On one face of the LigA subunit domain-containing protein of an extradiol ring-cleavage dioxygenase (LigAB) from Pseudomonadota, a tyrosine sits on a helix, one turn from a phenylalanine and an arginine. This protein was the target, and the binder was a 123-residue nanobody.

Target sequence: MRDYWVSKLFFDMQQPQAAEEYRANRDKVLDRYPLKPEMRQAIVSDDVATLAKVVNPYLLRFFYVAIGKPESWFLERISKTAQSKEAVHG

Starting nanobody: QLQLVESGGGLVQPGGSLRLSCEASGFIFRDSDNGWYRQAPGKQRELVAFIMRDGMALYADSVKGRFTISRDNAKNTVYLQMNSLRPEDTAIYYCAKYIDEDGVLLDPDNEYWGKGTPVTVSS

All structures and binding outcomes here were predicted by computer, not measured. Numbering runs sequentially along each chain rather than following an antibody scheme.

At the start, the nanobody's CDR3 lay against that tyrosine, target Tyr58, while CDR2 covered target Arg2, Tyr4 and Phe11. A script chose the edits, applying each set to the current lead, initially the starting nanobody.

## Design 1: F50V, A57I

With F50V and A57I in CDR2, the modelled interaction got much weaker. Binder Phe50 had packed against target Phe11, Asn56 and Leu59, while Ala57 only grazed target Tyr4. No reliable pose emerged to show which edit mattered.

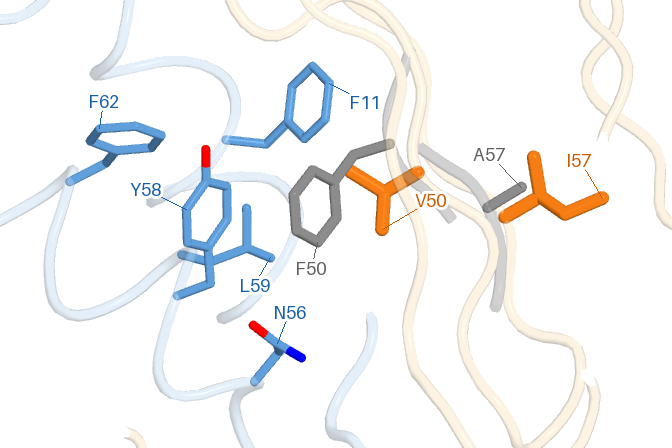
F50V and A57I (old side chains gray, new orange) with target Phe11, Asn56 and Leu59 (blue). Dashes in these pictures mark polar contacts in a single prediction; the discussion ignores those that don't recur across predictions.

## Design 2: R30T, M52Y

R30T and M52Y came out far behind in the prediction, with no dependable pose. CDR1's Arg30 had lacked a steady contact, whereas CDR2's Met52 had rested on target Arg2 and Asn56, where a rigid ring may fit poorly.

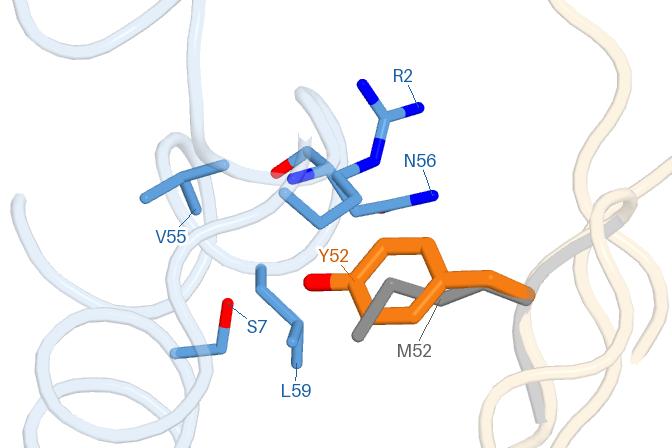
M52Y, overlaid on the earlier pose, with target Arg2 and Asn56.

## Design 3: Y59I, Y98N, N110L

Y59I, Y98N and N110L weakened the modelled interaction. Binder position 59 kept its backbone hydrogen bond to target Lys8, and position 110 lost only a glancing contact. In CDR3, Asn98 gained a backbone hydrogen bond to target Asn56 but lost the tyrosine's packing on target Phe62, perhaps a poor trade.

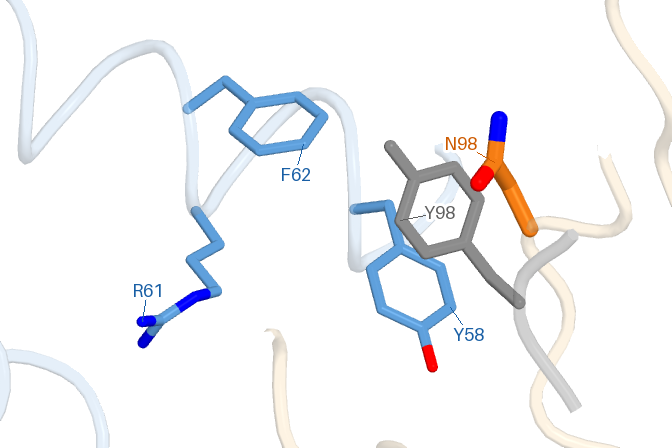
Y98N with target Tyr58, Arg61 and Phe62.

## Design 4: Y98P, G103D

The CDR3 pair Y98P and G103D fell behind in the prediction. Pro98 met target Tyr58 but not Phe62, and Asp103 made only faint contacts. The pose shifted, taking binder Leu47 and Phe50 off target Phe11.

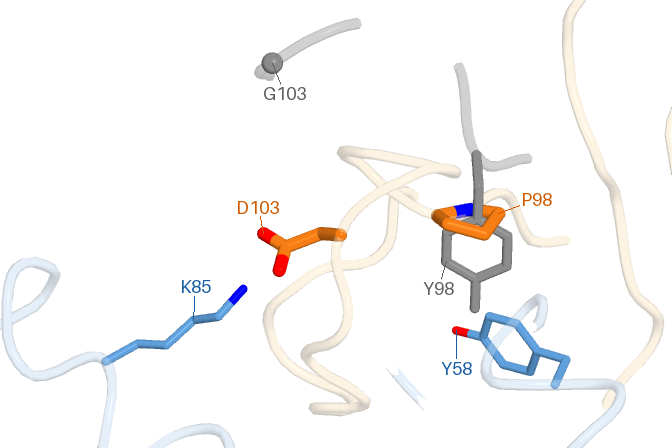
Y98P and G103D with target Tyr58 and Lys85, the old binder overlaid on the new pose.

## Design 5: M52F, D102E

After M52F and D102E, the modelled interaction was weaker. Binder Phe52 exchanged target Asn56 for Ser7 and Leu59, and binder Glu102 formed a backbone hydrogen bond to target Lys85. Losses elsewhere may have outweighed these gains: binder Met56 left target Arg2, and binder Tyr98 left target Phe62.

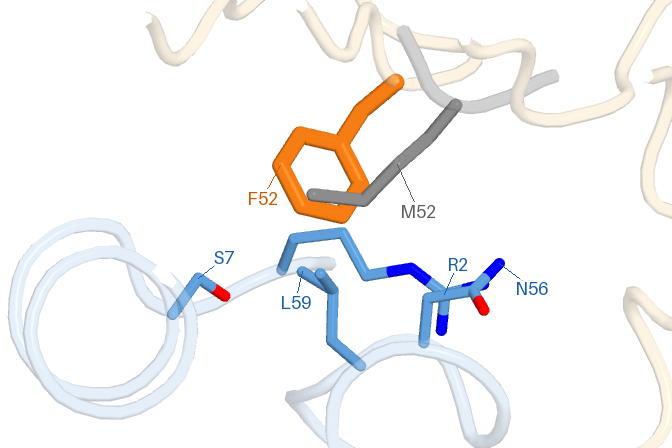
M52F among target Arg2, Ser7, Asn56 and Leu59.

## Design 6: Y98P, D102E

Y98P with D102E came out behind in the prediction. Neither new residue held a steady contact, so the likelier cost was removing the binder's aromatic ring from target Tyr58 and Phe62.

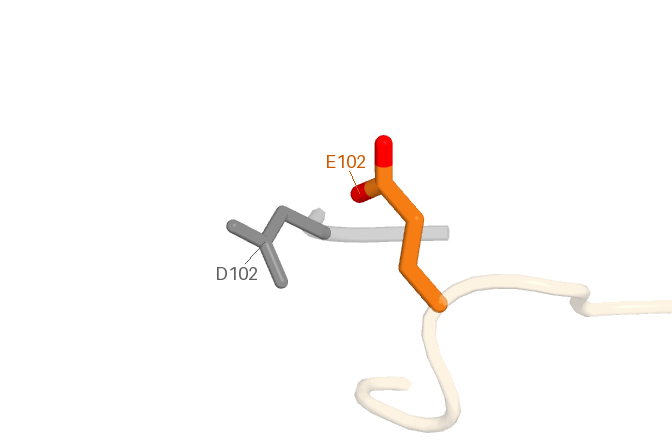
D102E in overlay, with no target residue close enough to draw.

## Design 7: Y98G, I99A, E101T

Y98G, I99A and E101T gave a weaker modelled interaction. All three smaller CDR3 residues merely brushed the target. Of the originals, only Tyr98 had packed firmly, again suggesting that its ring was missed.

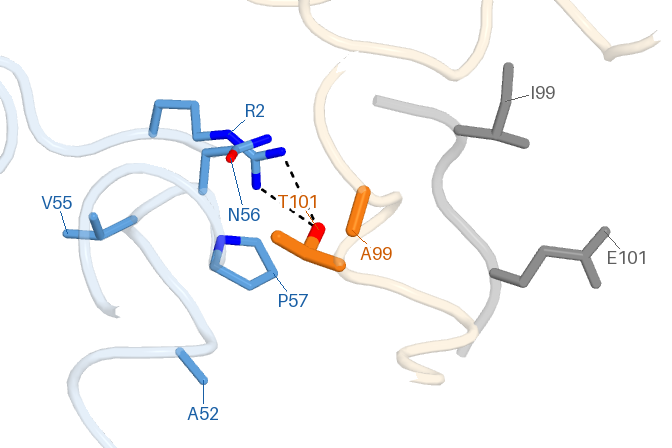
E101T and I99A in overlay, near target Asn56 and Pro57.

## Design 8: D102E, L106Y

D102E and L106Y left the prediction essentially level. Binder Glu102 found no steady partner, while Tyr106 added packing on target Pro57, Arg61 and Phe74. Possibly offsetting this, binder Met52 and Tyr98 lost target Asn56 and Phe62, respectively. The edits were not kept.

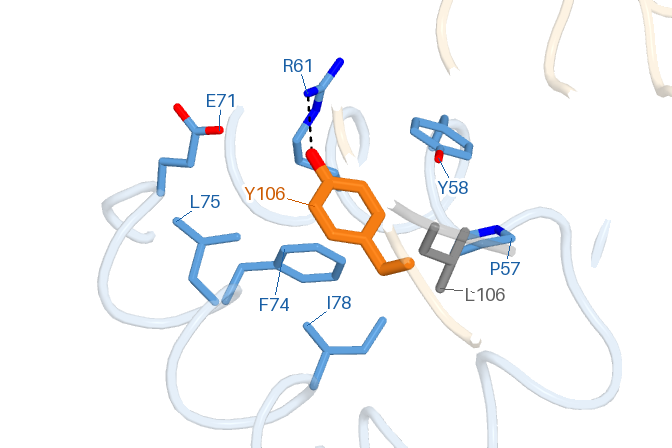
L106Y in overlay, with target Tyr58, Arg61, Phe74 and Ile78.

## Design 9: D54V, E101M

D54V and E101M put the design far behind in the prediction, without a trustworthy pose. Binder Asp54 and Glu101 had only skimmed target Arg2 and Lys85, respectively, so the contacts did not explain so large a drop.

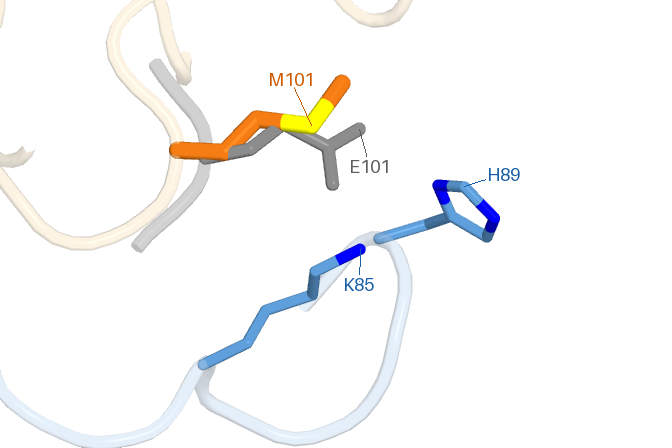
E101M, overlaid on the earlier pose, with target Lys85 and His89.

## Design 10: F50N, E101D, E111D

The modelled interaction weakened with F50N, E101D and E111D. The binder's polar Asn50 retained only target Phe11, Asp101 made no steady contact, and the shorter Asp111 lost the salt bridge to target Arg61. Binder Tyr98 also slipped off target Phe62, leaving several possible causes.

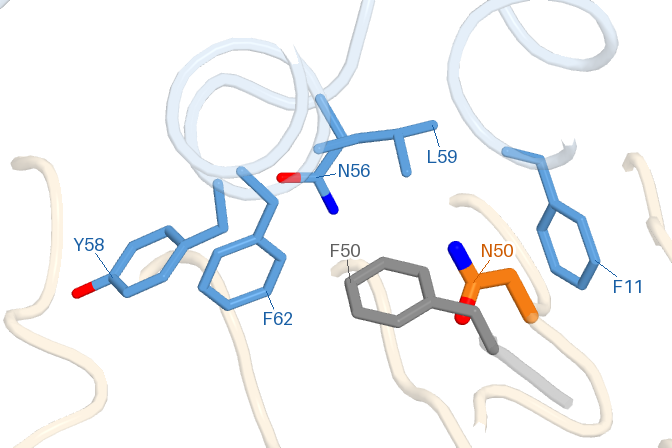
F50N with target Phe11, Asn56 and Leu59.

## Design 11: I99P, D109S

I99P and D109S came out ahead in the prediction, and this design became the current lead. Binder Pro99 packed on target Tyr58, which isoleucine had only grazed, and may have stiffened CDR3. Ser109 had no steady contact. Binder Tyr98 gained a backbone hydrogen bond to target Asn56, although binder Glu111 lost its salt bridge.

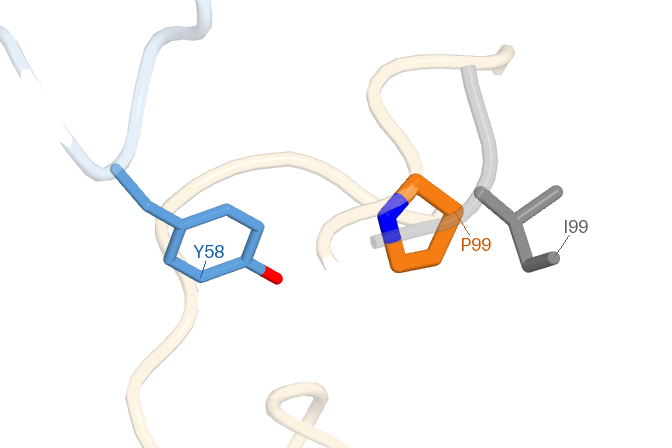
I99P in overlay, beside target Tyr58.

## Design 12: A57T, E111I

Adding A57T and E111I strengthened the modelled interaction, and both were carried forward. Binder Thr57, like alanine, hardly reached target Tyr4. Binder Ile111 settled on target Tyr58 and Phe62, rings that probably suited a hydrophobic neighbour better than a charged glutamate. Binder Pro108 also gained packing on target Arg61 and Phe62, while binder Asp100 lost contacts.

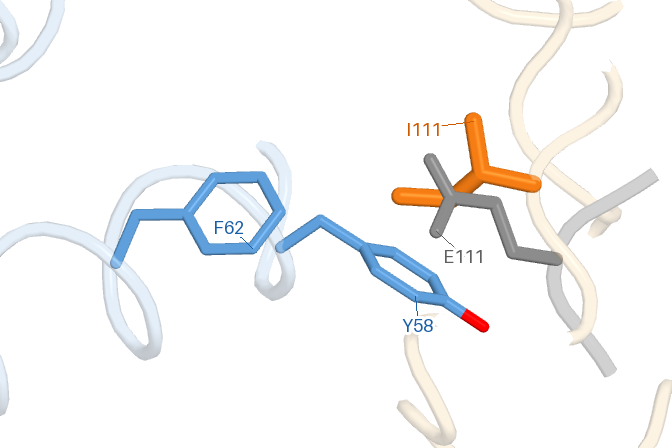
E111I beside target Tyr58 and Phe62.

## Design 13: F50I, R53I, V104I

F50I, R53I and V104I moved ahead in the prediction and joined the current lead. Replacing binder Arg53 removed a positive charge near target Arg2, plausibly easing repulsion. Binder Ile50 kept only target Phe11, Ile104 brushed target Ile78, and binder Met52 regained target Asn56. No single edit could be credited.

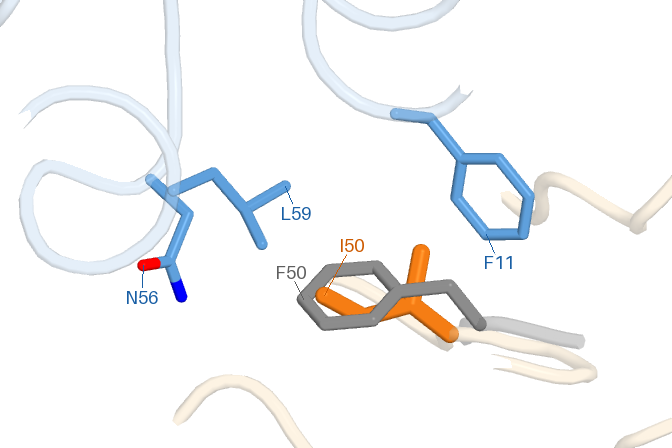
F50I with target Phe11, Asn56 and Leu59.

## Design 14: D33W, M56D, D107Y

D33W, M56D and D107Y made the modelled interaction far weaker. In CDR1, tryptophan could not keep Asp33's salt bridge to target Arg2. Binder Asp56 lost methionine's packing on target Arg2, Asp3 and Tyr4, binder Tyr107 found no stable partner, and the pose moved.

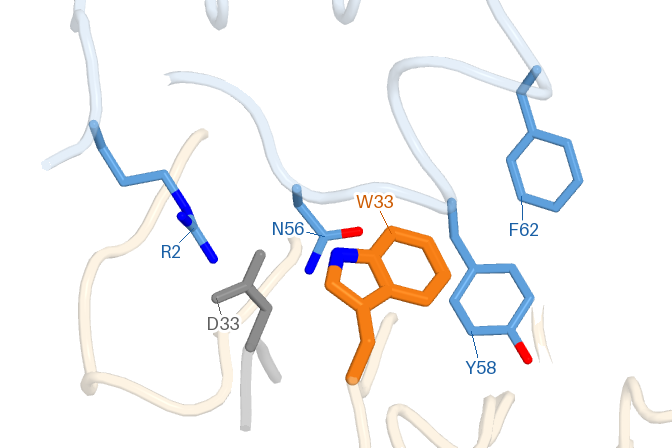
D33W with target Arg2, Asn56, Tyr58 and Phe62.

## Design 15: I50F, Y98P

I50F and Y98P landed far behind in the prediction. In a shifted pose, the binder's restored Phe50 met target Asn56 and Leu59 instead of Phe11. Binder Pro98 still touched target Tyr58, but binder Leu106 lost target Pro57, Tyr58 and Arg61, suggesting a displaced CDR3.

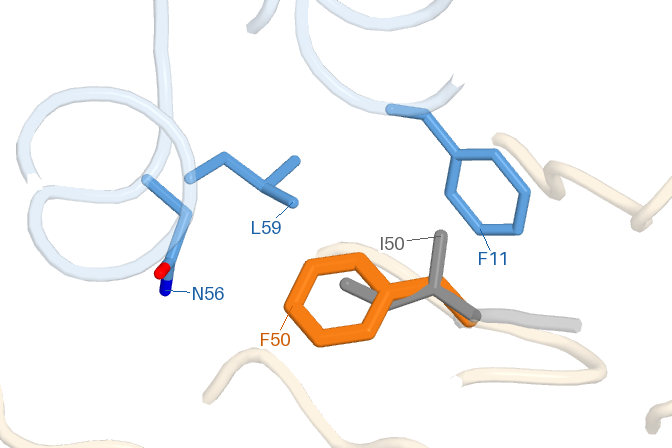
I50F with target Phe11, Asn56 and Leu59.

## Design 16: D107G, I111E

With D107G and I111E, the modelled interaction weakened sharply. Binder Glu111 gave up isoleucine's packing on target Tyr58 and Phe62, and binder Leu106 came away from target Pro57, Phe74 and Ile78. Glycine at binder position 107, a marginal contact before and after, may also have loosened the loop.

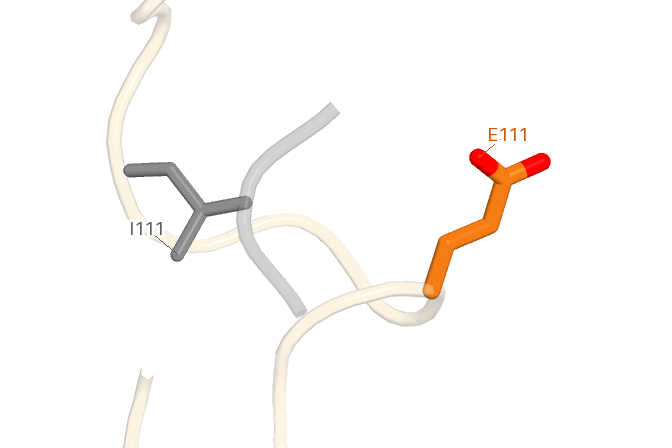
I111E in overlay, with no target residue near enough to show.

## Design 17: Y98P, P108R

Y98P and P108R trailed the current lead by a wide margin in the prediction. Binder Pro108 had packed on target Arg61 and Phe62, whereas arginine only skimmed target Arg61 and Glu71, perhaps hindered by the former's like charge. Binder Pro98 kept target Tyr58, but Leu106 lost it.

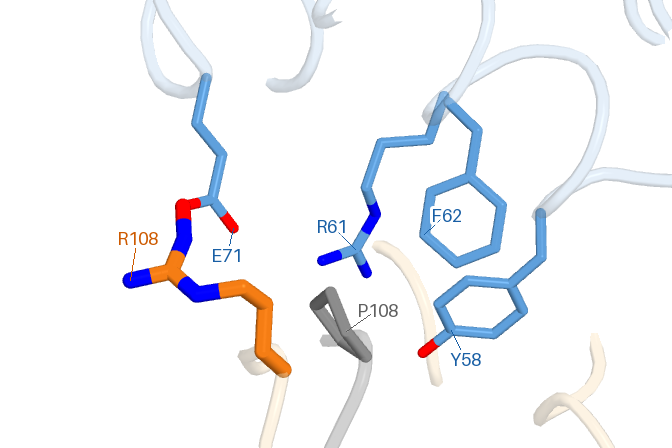
P108R with target Tyr58, Arg61, Phe62 and Glu71.

## The overall best

Design 13 was the best, far ahead of the start in the prediction. It carried F50I, R53I, A57T, I99P, V104I, D109S and E111I.

Final sequence: QLQLVESGGGLVQPGGSLRLSCEASGFIFRDSDNGWYRQAPGKQRELVAIIMIDGMTLYADSVKGRFTISRDNAKNTVYLQMNSLRPEDTAIYYCAKYPDEDGILLDPSNIYWGKGTPVTVSS

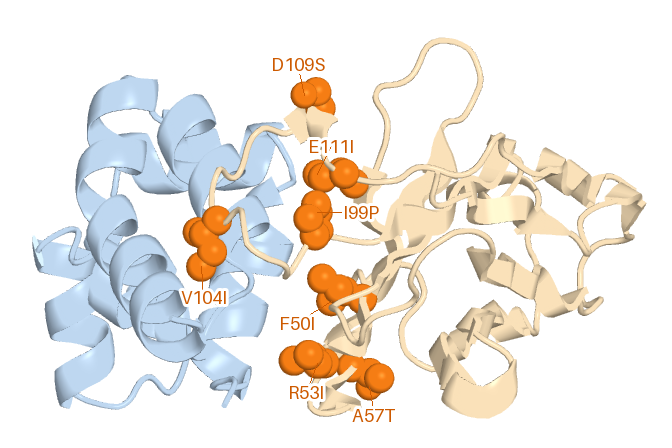
The final complex, with the target pale blue, the binder pale orange and the changed side chains as orange spheres.

## What this target wants

The predictions favored hydrophobic cover for target Tyr58 and Phe62, supplied by binder Tyr98, Pro99, Pro108 and Ile111, with Leu106 reaching target Phe74 and Ile78. Binder Leu47, Ile50 and Leu58 formed a second nonpolar cluster on target Phe11. Around target Arg2, they favored the binder's acidic Asp33 and Asp54, flexible Met52 and Met56, and an uncharged position 53. Framework Asp61 paired with target Lys8.

Because edits always came in groups, the cautions are inferences. The predictions favored avoiding replacement of binder Tyr98, rings at binder positions 33 and 52, valine or asparagine at 50, and charged side chains at 56, 108 and 111.